Changing an antibody Fv against a Flavobacteriales response regulator

The target is a two-component system response regulator from Flavobacteriales: MLLTIYILYVDDEESNLIALKATFRRDYEVFTATSGQEALDLLKNQVVNVIISDQRMPGMNGVEFFQKAKEILPGPIRILLTGYADINAVIDAINKGEVYRYVQKPWDEDDLRFILNSDFELFDLRSRNGELTDKLKKVNKQLEFLLRQNLIS

The starting Fv, with VH and VL each numbered sequentially: VH: EVQLVESGGGLVQPGGSLRLSCAASGFDPGYNITHWVRQAPGKGLEWVASILFAQGSTSYADSVKGRFTISADTSKNTAYLQMNSLRAEDTAVYYCAREELKLPPPSSDDSTFYWGQGTLVTVSS VL: DIQMTQSPSSLSASVGDRVTITCRASQSIGIWYAWYQQKPGSAPSLLIYSTSRLNSGVPSRFSGSRSGTDFTLTISSLQPEDFATYYCQQAISALSDTFGQGTKVEIK

Computed backbone of the complex, before any changes:
């Protein structure tokens, strides 16, 4: 069975959302959000394999969004789109495991397709290994703990 | 009510030119990809050309490359197909189809793909 | 240079029959496989997109599936309004498409 890759793209500029969706809608299931908060709300009800976020967004930037997204749904690979000037701000988030990788804007269709397919393979490998089955049980316990934190908060 | 209306079809001699229009009305503001698809009499569907409105990106079927040009006027919500160097095999009903690129909230199952009624192009001596 | 080969080219069936139409791609790309219905004198309408997703307002008797490069449209219980010509479609790229040659479903 061919597995469909589910992507969430977060960017406050609608024209950027359209460009990526138009480019990739026929290869992947592409969901979009115009803010970090809208994306967090979507993630409560929609499982995705890869999340892509722009770094510069009003209110909640990409790193802040990914910190919160990791708590709600830690499984997806998180990719940050960033301009050249923002790279130093991103390094700490990568070291903390909040961001898996960054991609410098403007993105190239073929490069991004390669990255999306490669990162999905990583997601898939994590899900299917026998020891990864144990990790999934551990992640489920961590998710259960996070749910308890949300109920206590 | 949403509507796509093609116009500009007619009878033309081989080697001639026509410009088709696809006017969209009743659509909410948004982004779209507009396609031209043709159907020769008694034959199946053949994709001709597509355009991503806002960005202007285009693509063409091999059978029409170099002869047809798709364009859009976003302020008029209208796509065009300029057909040059027409041949007898270009005789067909030309449909426009509009693919709405919906953005969040993502829970909508509303139709995102619409067809016009078609306009007949006949290329004959 | 992707080709879509649709079979059968026509079929006769009675109301209530299960109807299956198959479309074979010369190579498979992406997830976009669509099915369109066209009645005489009318424009096509989208039935199924992304292989198996029903378009808004399409009855649940229509279903789509995929096995490798074979794509199947099934009508579980044919209704009088389902007598039409059906076309499959695969995306070649983000902005380009290819169609099968069509299958005419006629009253037996």
């Amino acid at each position: 069975m061919l597995l469909t890759i589910y992507i969430l793209y977060v960017d406050d500029e609608e024209s950027n959302l359209i460009a990526l969706k138009a480019t990739f809608r026929r290869d992947y299931e592409v969901f979009t959000a115009t803010s970090g908060q809208e994306a967090l709300d979507l993630l409560k009800n929609q499982v995705v394999n890869v999340i892509i976020s722009d770094q510069r967004m009003p209110g909640m930037n990409g790193v802040e969004f990914f910190q919160k997204a990791k708590e709600i749904l830690p499984g997806p690979i998180r990719i940050l789109l960033t301009g050249y000037a923002d790279i130093n701000a991103v390094i700490d988030a990568i070291n903390k495991g909040e961001v898996y990788r960054y991609v410098q804007k403007p993105w190239d269709e073929d490069d991004l397709r390669f990255i999306l397919n490669s990162d999905f393979e990583l997601f898939d490998l994590r899900s299917r290994n026998g020891e990864l089955t144990d990790k999934l049980k551990k992640v489920n316990k961590q998710l259960e703990f996070l749910l308890r934190q949300n109920l206590i908060s | 009510e949403v509507q796509l209306v093609e116009s500009g079809g007619g009878l033309v001699q081989p080697g001639g030119s026509l410009r088709l229009s696809c006017a969209a009305s009743g659509f909410d503001p948004g982004y779209n990809i507009t396609h031209w698809v043709r159907q020769a009499p008694g034959k199946g569907l053949e994709w001709v050309a597509s355009i991503l409105f806002a960005q202007g990106s285009t693509s063409y079927a091999d059978s029409v490359k170099g002869r047809f040009t798709i364009s859009a006027d976003t302020s008029k919500n209208t796509a065009y197909l300029q057909m040059n160097s027409l041949r007898a095999e270009d005789t067909a009903v030309y449909y426009c189809a509009r693919e709405e690129l919906k953005l969040p909230p993502p829970s909508s199952d509303d139709s995102t793909f619409y067809w016009g009624q078609g306009t007949l192009v006949t290329v004959s001596s | 240079d992707i080709q879509m080969t649709q079979s059968p080219s026509s079929l006769s069936a009675s109301v209530g029959d299960r109807v299956t139409i198959t479309c074979r791609a010369s190579q498979s790309i992406g997830i976009w496989y669509a099915w369109y219905q066209q009645k005489p004198g009318s424009a096509p309408s989208l039935l199924i997109y992304s292989t198996s997703r029903l378009n808004s307002g399409v009855p649940s008797r229509f279903s789509g599936s995929r096995s490798g490069t074979d794509f199947t449209l099934t009508i579980s219980s044919l209704q009088p309004e389902d007598f039409a010509t059906y076309y499959c479609q695969q995306a070649i790229s983000a902005l380009s498409d290819t169609f099968g040659q069509g299958t005419k479903v006629e009253i037996k």

Every structure and every effect on binding here is a computational prediction, not a measurement.

Problem: Does a design with phenylalanine in place of VH Tyr31, valine in place of VL Ala94 and aspartate in place of VL Ser96 improve predicted binding?

Solution: No, it is a large regression, with no reliable placement on the target. In the parent, here the starting design, VH Tyr31 rests against target Glu14 and Ile18. VL Ala94 meets target Thr23 and hydrogen-bonds through its backbone to Arg25, while VL Ser96 grazes target Arg26. Branched valine may crowd the alanine's site, but the changes cannot be separated.

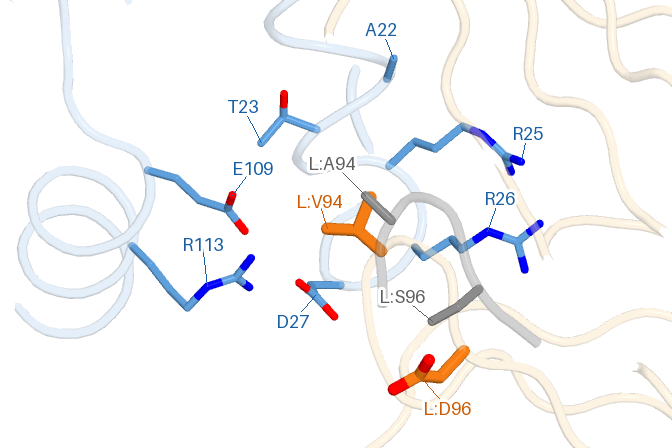
Valine for VL Ala94 and aspartate for VL Ser96 near target Thr23, Arg25 and Arg26, with old side chains gray, new ones orange and target residues blue. These views use one predicted model apiece and draw its polar contacts as dashes; the text counts only contacts that most of the models share.

Problem: Is predicted binding lower or higher with histidine in place of VH Tyr31, serine in place of VL Gly30 and isoleucine in place of VL Leu95?

Solution: Lower. The smaller histidine ring keeps target Ile18 but loses Glu14. Both VL positions give up faint contacts with target Arg26, and which loss matters is unclear. The parent stays.

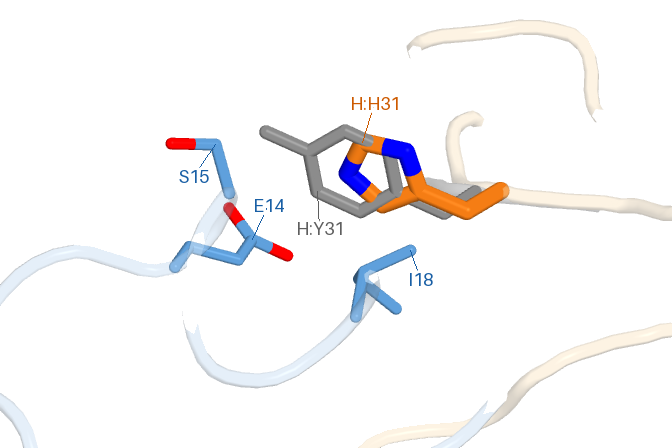
Histidine for VH Tyr31, with target Glu14, Ser15 and Ile18.

Problem: Put arginine in place of VH Ile33, valine in place of VH Leu52 and alanine in place of VH Leu101. Is modelled binding stronger or weaker?

Solution: Much weaker, and the complex becomes uncertain. Both parent leucines lie against Ala22 on a target helix, with Leu101 also reaching Ile18. Shortening them probably uncovers this hydrophobic patch, while the new arginine brings positive charge near target Arg25.

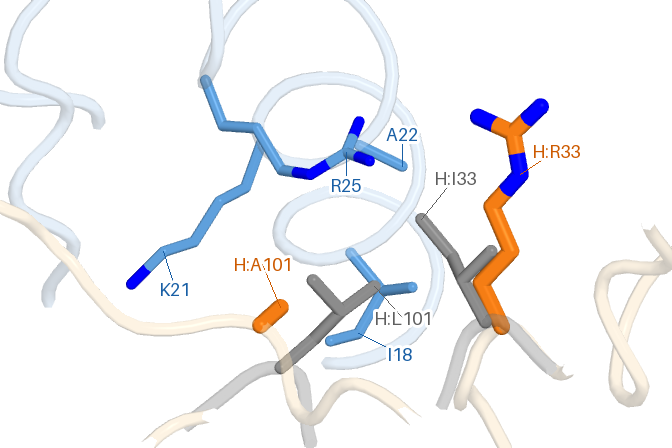
Alanine for VH Leu101 and arginine for VH Ile33, overlaid on the parent's pose near target Ile18, Ala22 and Arg25.

Problem: Is there a predicted gain, loss or no change from arginine in place of VH Leu101, aspartate in place of VH Pro106 and leucine in place of VL Arg53?

Solution: A large loss, and the Fv docks differently. VH residue 101 leaves target Ile18 and Ala22 to hydrogen-bond with target Ser118, close to the like charge of the target's own Arg101. Leucine cannot keep the salt bridge from VL Arg53 to target Glu29, and the aspartate loses proline's light touch on target Phe31 and Leu42.

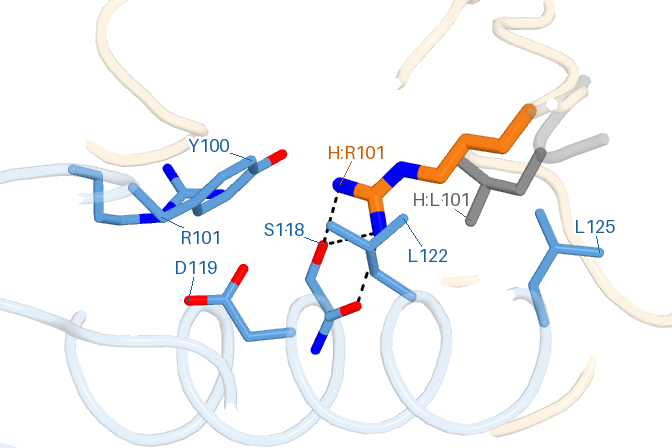
Arginine for VH Leu101 near target Arg101 and Ser118, with the parent overlaid on the new pose.

Problem: With valine in place of VL Ile31, glycine in place of VL Ala94 and serine in place of VL Asp97, is the binder predicted to be stickier?

Solution: No, likely less sticky. Ile31 shares a backbone hydrogen bond with target Arg26 and leans on Asp27 and Tyr28, whereas valine only brushes that loop. Glycine keeps the backbone bond to target Arg25 and adds one to Glu109, but loses Thr23. Neutral serine gives up the salt bridge to target Arg26. Together these plausibly loosen the hold on the loop.

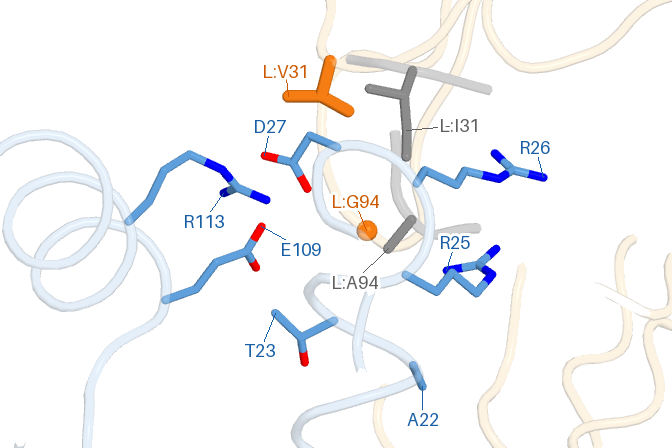
Glycine for VL Ala94 and valine for VL Ile31, with target Thr23, Arg25, Arg26 and Asp27.

Problem: Does combining leucine in place of VH Tyr31, methionine in place of VH Glu99 and valine in place of VL Ile31 raise, lower or preserve computed binding?

Solution: It lowers it sharply, leaving no dependable binding mode. Glu99, in CDR-H3, lies along target Arg25 and forms a salt bridge that uncharged methionine cannot make. That is a reasonable suspect, although the other changes also disturb residues touching the target helix and loop.

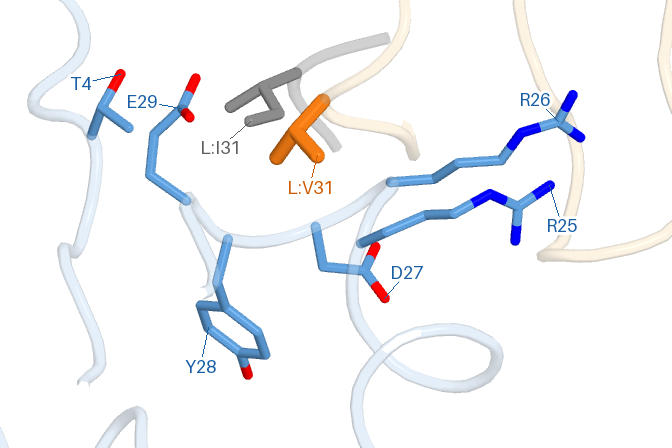
Valine for VL Ile31, overlaid on the parent's pose near target Arg26, Asp27 and Tyr28.

Problem: Does predicted binding improve with glycine in place of VH Pro106, alanine in place of VL Ser50 and arginine in place of VL Leu95?

Solution: No, it regresses badly, and the docking is unresolved. These positions touch the target faintly or not at all, so lost contacts explain little. Glycine may make CDR-H3 too flexible, or the arginine may repel nearby target Arg26.

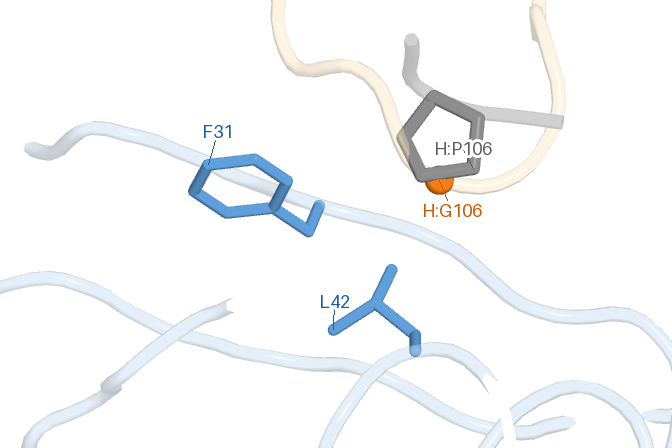
Glycine for VH Pro106, with target Phe31 and Leu42.

Problem: Is modelled binding lower or higher with phenylalanine in place of VH Ile33, tryptophan in place of VH His35 and valine in place of VH Pro105?

Solution: Far lower, with no trustworthy complex. In the parent, Ile33 skims target Ala22 and Arg25, His35 skims target Arg26, and Pro105 has no lasting contact. Larger rings may take up room the target's arginines need, and losing proline may reshape CDR-H3.

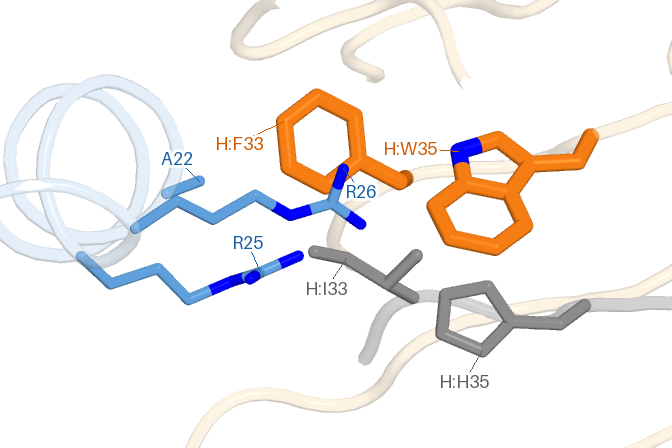
Phenylalanine for VH Ile33 and tryptophan for VH His35, with target Ala22, Arg25 and Arg26.

Problem: Take glutamine in place of VH Tyr31, proline in place of VL Ala94 and glutamate in place of VL Asp97. Is predicted binding stronger or weaker?

Solution: Weaker, so the starting design remains the parent. Glutamine keeps target Ile18 but not Glu14. Proline retains the contacts with target Thr23 and Arg25, glutamate retains the salt bridge to target Arg26, and VL Ile31 gains packing against that arginine. With so much preserved, the contacts do not explain the decline.

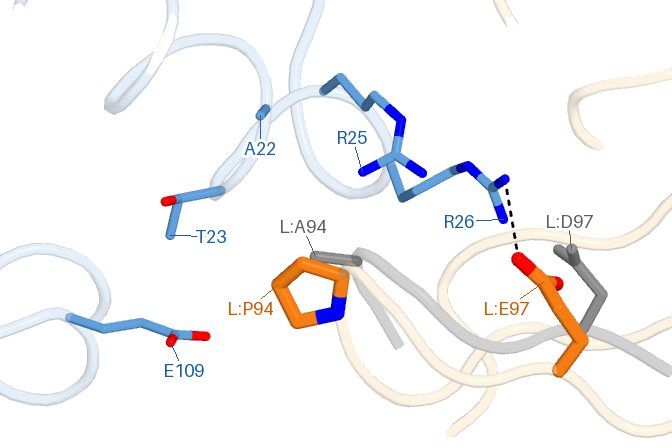
Proline for VL Ala94 and glutamate for VL Asp97, with target Thr23, Arg25 and Arg26.

Problem: Should we expect gain, loss or no change from arginine in place of VH Tyr31, glycine in place of VH Leu103 and proline in place of VL Ser50?

Solution: A heavy predicted loss, and the Fv finds no convincing position. Leu103 reaches from CDR-H3 to target Glu14, Ile18 and Thr32, spanning helix and strand. Glycine has no side chain to fill that space, though the arginine or a proline-constrained CDR-L2 could also contribute.

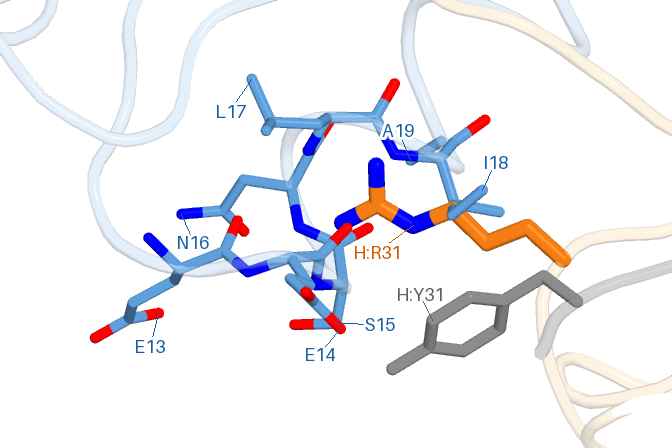
Arginine for VH Tyr31, overlaid on the parent's pose near target Glu14 and Ile18.

Problem: Do phenylalanine in place of VH Tyr31, threonine in place of VH Leu101 and phenylalanine in place of VL Leu95 make for a stickier binder in the model?

Solution: No, likely far less sticky, and its placement is doubtful. Short, polar threonine probably covers target Ile18 and Ala22 poorly. The other changes remove a hydroxyl near that helix and add bulk near target Arg26, so the cause stays ambiguous.

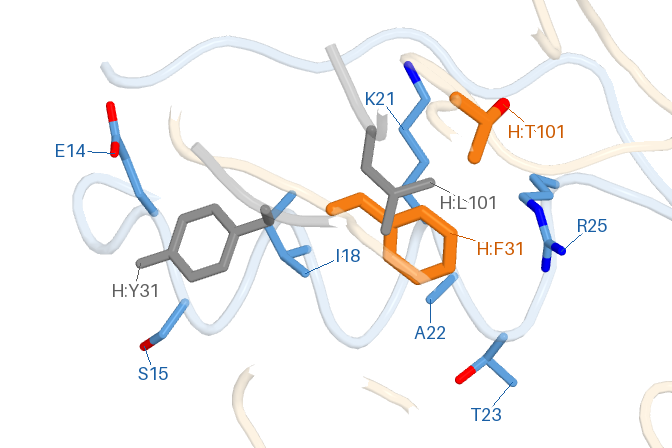
Phenylalanine for VH Tyr31 and threonine for VH Leu101, overlaid on the parent's pose near target Glu14, Ile18 and Ala22.

Problem: Does a design with glutamine in place of VH Tyr31, glutamine in place of VH Ser107 and asparagine in place of VH Asp109 raise, lower or preserve predicted binding?

Solution: It raises it, and this design becomes the parent. Gln31 again keeps only target Ile18. The longer Gln107 now just reaches Glu29 and Phe31 on the target strand. Asn109 has no persistent contact, but removing a negative charge may ease the approach to target Glu29. Since Gln31 also appears in a design that fares worse, its companions seem to matter, and losing the Glu14 contact is evidently tolerable.

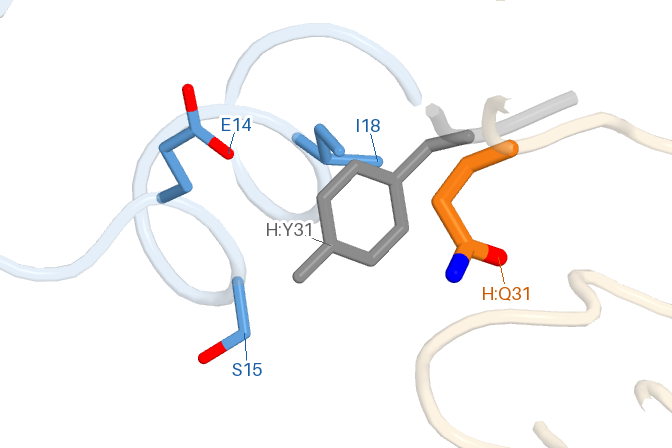
Glutamine for VH Tyr31, with target Glu14, Ser15 and Ile18.

Problem: Is predicted binding improved by valine in place of VH Leu103, isoleucine in place of VL Ala94 and glycine in place of VL Ser96?

Solution: No, this is a steep regression without a well-defined complex. In the new parent, VH Leu103 contacts target Glu14, Leu17, Ile18 and Thr32, a span valine may be too short to cover. VL Ala94 sits against target Thr23, its backbone bonded to Arg25, Arg26 and Glu109, so isoleucine may crowd a close fit.

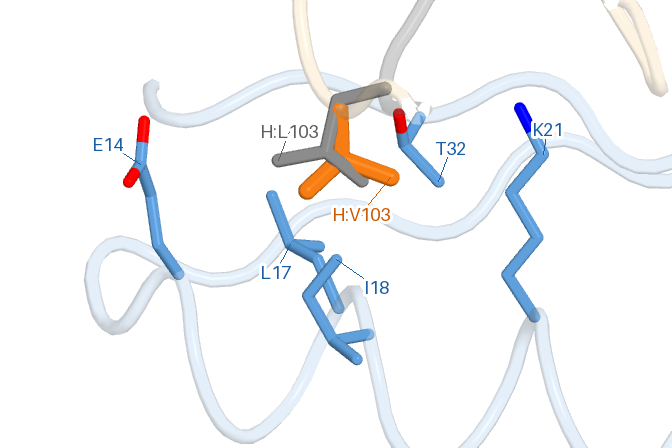
Valine for VH Leu103, with target Glu14, Leu17, Ile18 and Thr32.

Problem: Is computed binding lower or higher with methionine in place of VH Leu101, alanine in place of VH Leu103 and alanine in place of VL Asp97?

Solution: Much lower, and no arrangement is credible. The alanines remove most of the side chain between target helix and strand, along with the charge pairing with target Arg26. Methionine is still hydrophobic, as suits target Ala22, but cannot be judged in this company.

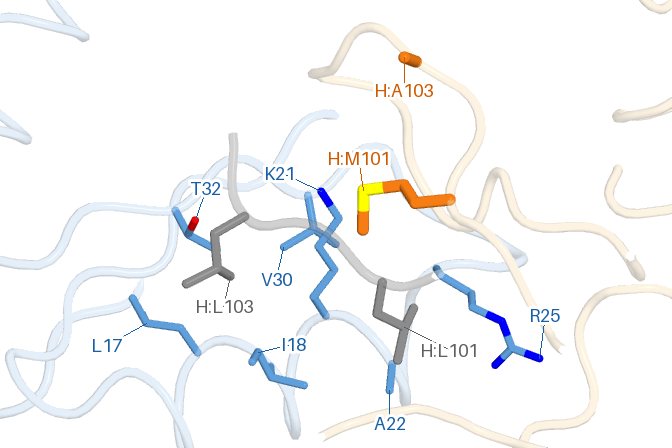
Alanine for VH Leu103 and methionine for VH Leu101, overlaid on the parent's pose near target Ile18, Ala22 and Thr32.

Problem: Try glutamine in place of VH Gly30, tyrosine in place of VH Leu103 and serine in place of VL Ala91. Is predicted binding stronger or weaker?

Solution: Stronger, and these changes are carried forward. The Fv shifts on the target. Tyr103 leaves the helix, lies against target Phe31 and hydrogen-bonds to the backbone of target Thr32, an apt use of a ring with a hydroxyl. Ser91 turns a packing contact with target Arg26 into a hydrogen bond, and Gln30 grazes target Ile18.

Elsewhere, VH Gln31 takes over from the VH Lys102 backbone in bonding to target Lys21, VH Leu52 gains target Ala19, and VH Ala54 gains target Ile18. VL Ile31 loses target Asp27, and VL Ser93 loses its bond to target Arg26. No single change can claim the gain.

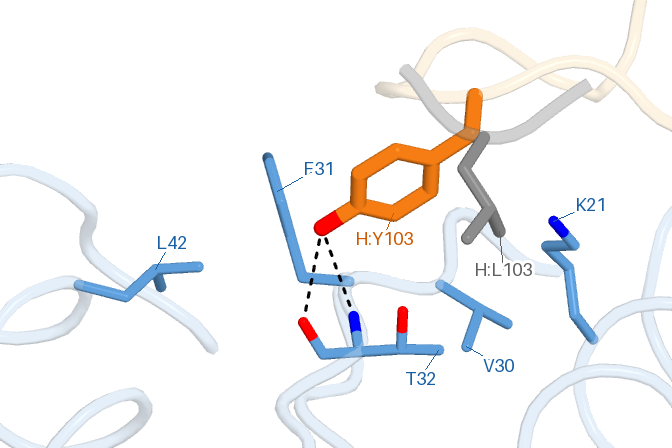
Tyrosine for VH Leu103 near target Phe31 and Thr32, with the earlier parent overlaid on the new pose.

Problem: Is a gain, loss or no change predicted from lysine in place of VH Ala54, proline in place of VH Leu101 and tyrosine in place of VL Ser93?

Solution: A large loss, with the Fv's position left uncertain. Ala54 now sits against target Ile18, where a long, charged lysine seems ill-suited. Proline may bend CDR-H3 away from target Ala22, and tyrosine adds bulk where serine only brushes target Glu109. The parent stays.

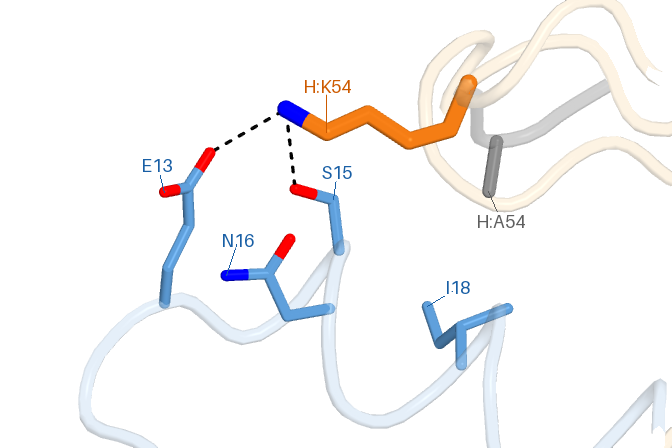
Lysine for VH Ala54, with target Ser15, Asn16 and Ile18.

The best design therefore carries VH Gln30, Gln31, Tyr103, Gln107 and Asn109 with VL Ser91. Its interface is confidently modelled, and its predicted binding is far better than the start's.

Its sequence: VH: EVQLVESGGGLVQPGGSLRLSCAASGFDPQQNITHWVRQAPGKGLEWVASILFAQGSTSYADSVKGRFTISADTSKNTAYLQMNSLRAEDTAVYYCAREELKYPPPQSNDSTFYWGQGTLVTVSS VL: DIQMTQSPSSLSASVGDRVTITCRASQSIGIWYAWYQQKPGSAPSLLIYSTSRLNSGVPSRFSGSRSGTDFTLTISSLQPEDFATYYCQQSISALSDTFGQGTKVEIK

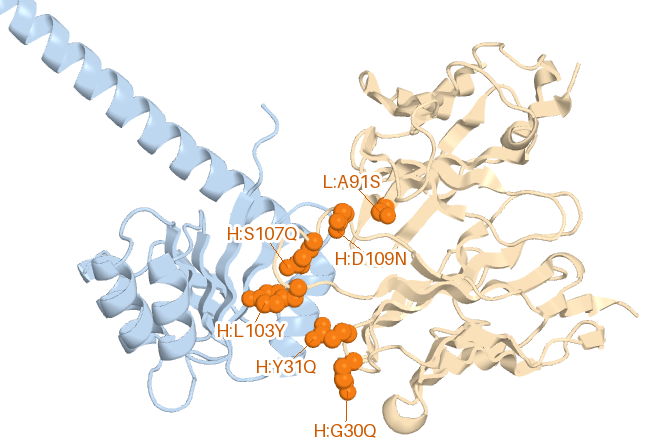
The final complex, with the target pale blue, the binder pale orange and side chains that differ from the start as orange spheres.

The predictions favor a binder that holds the target's helix, loop and strand together. Helix residues Ile18, Ala19 and Ala22 suit hydrophobic cover from VH Leu52, Ala54 and Leu101, with VH Gln31 and Gln55 bonding to the polar Lys21 and Asn16. Loop residues Arg25 and Arg26 suit acids and hydrogen-bond partners, here VH Glu99 and VL Ser91, with VL Trp32 alongside and a small VL Ala94 against target Thr23. The strand from Glu29 to Thr32 suits packing from VH Tyr103 and Pro105, and hydrogen bonds from VH Tyr103, Gln107 and Ser108.

The predictions argue against shrinking VH residue 103, adding bulk or positive charge near the target's arginines, and replacing VH Leu101, VH Glu99, VL Ala94 or VL Asp97. Because every design combines changes, each of these preferences remains an inference.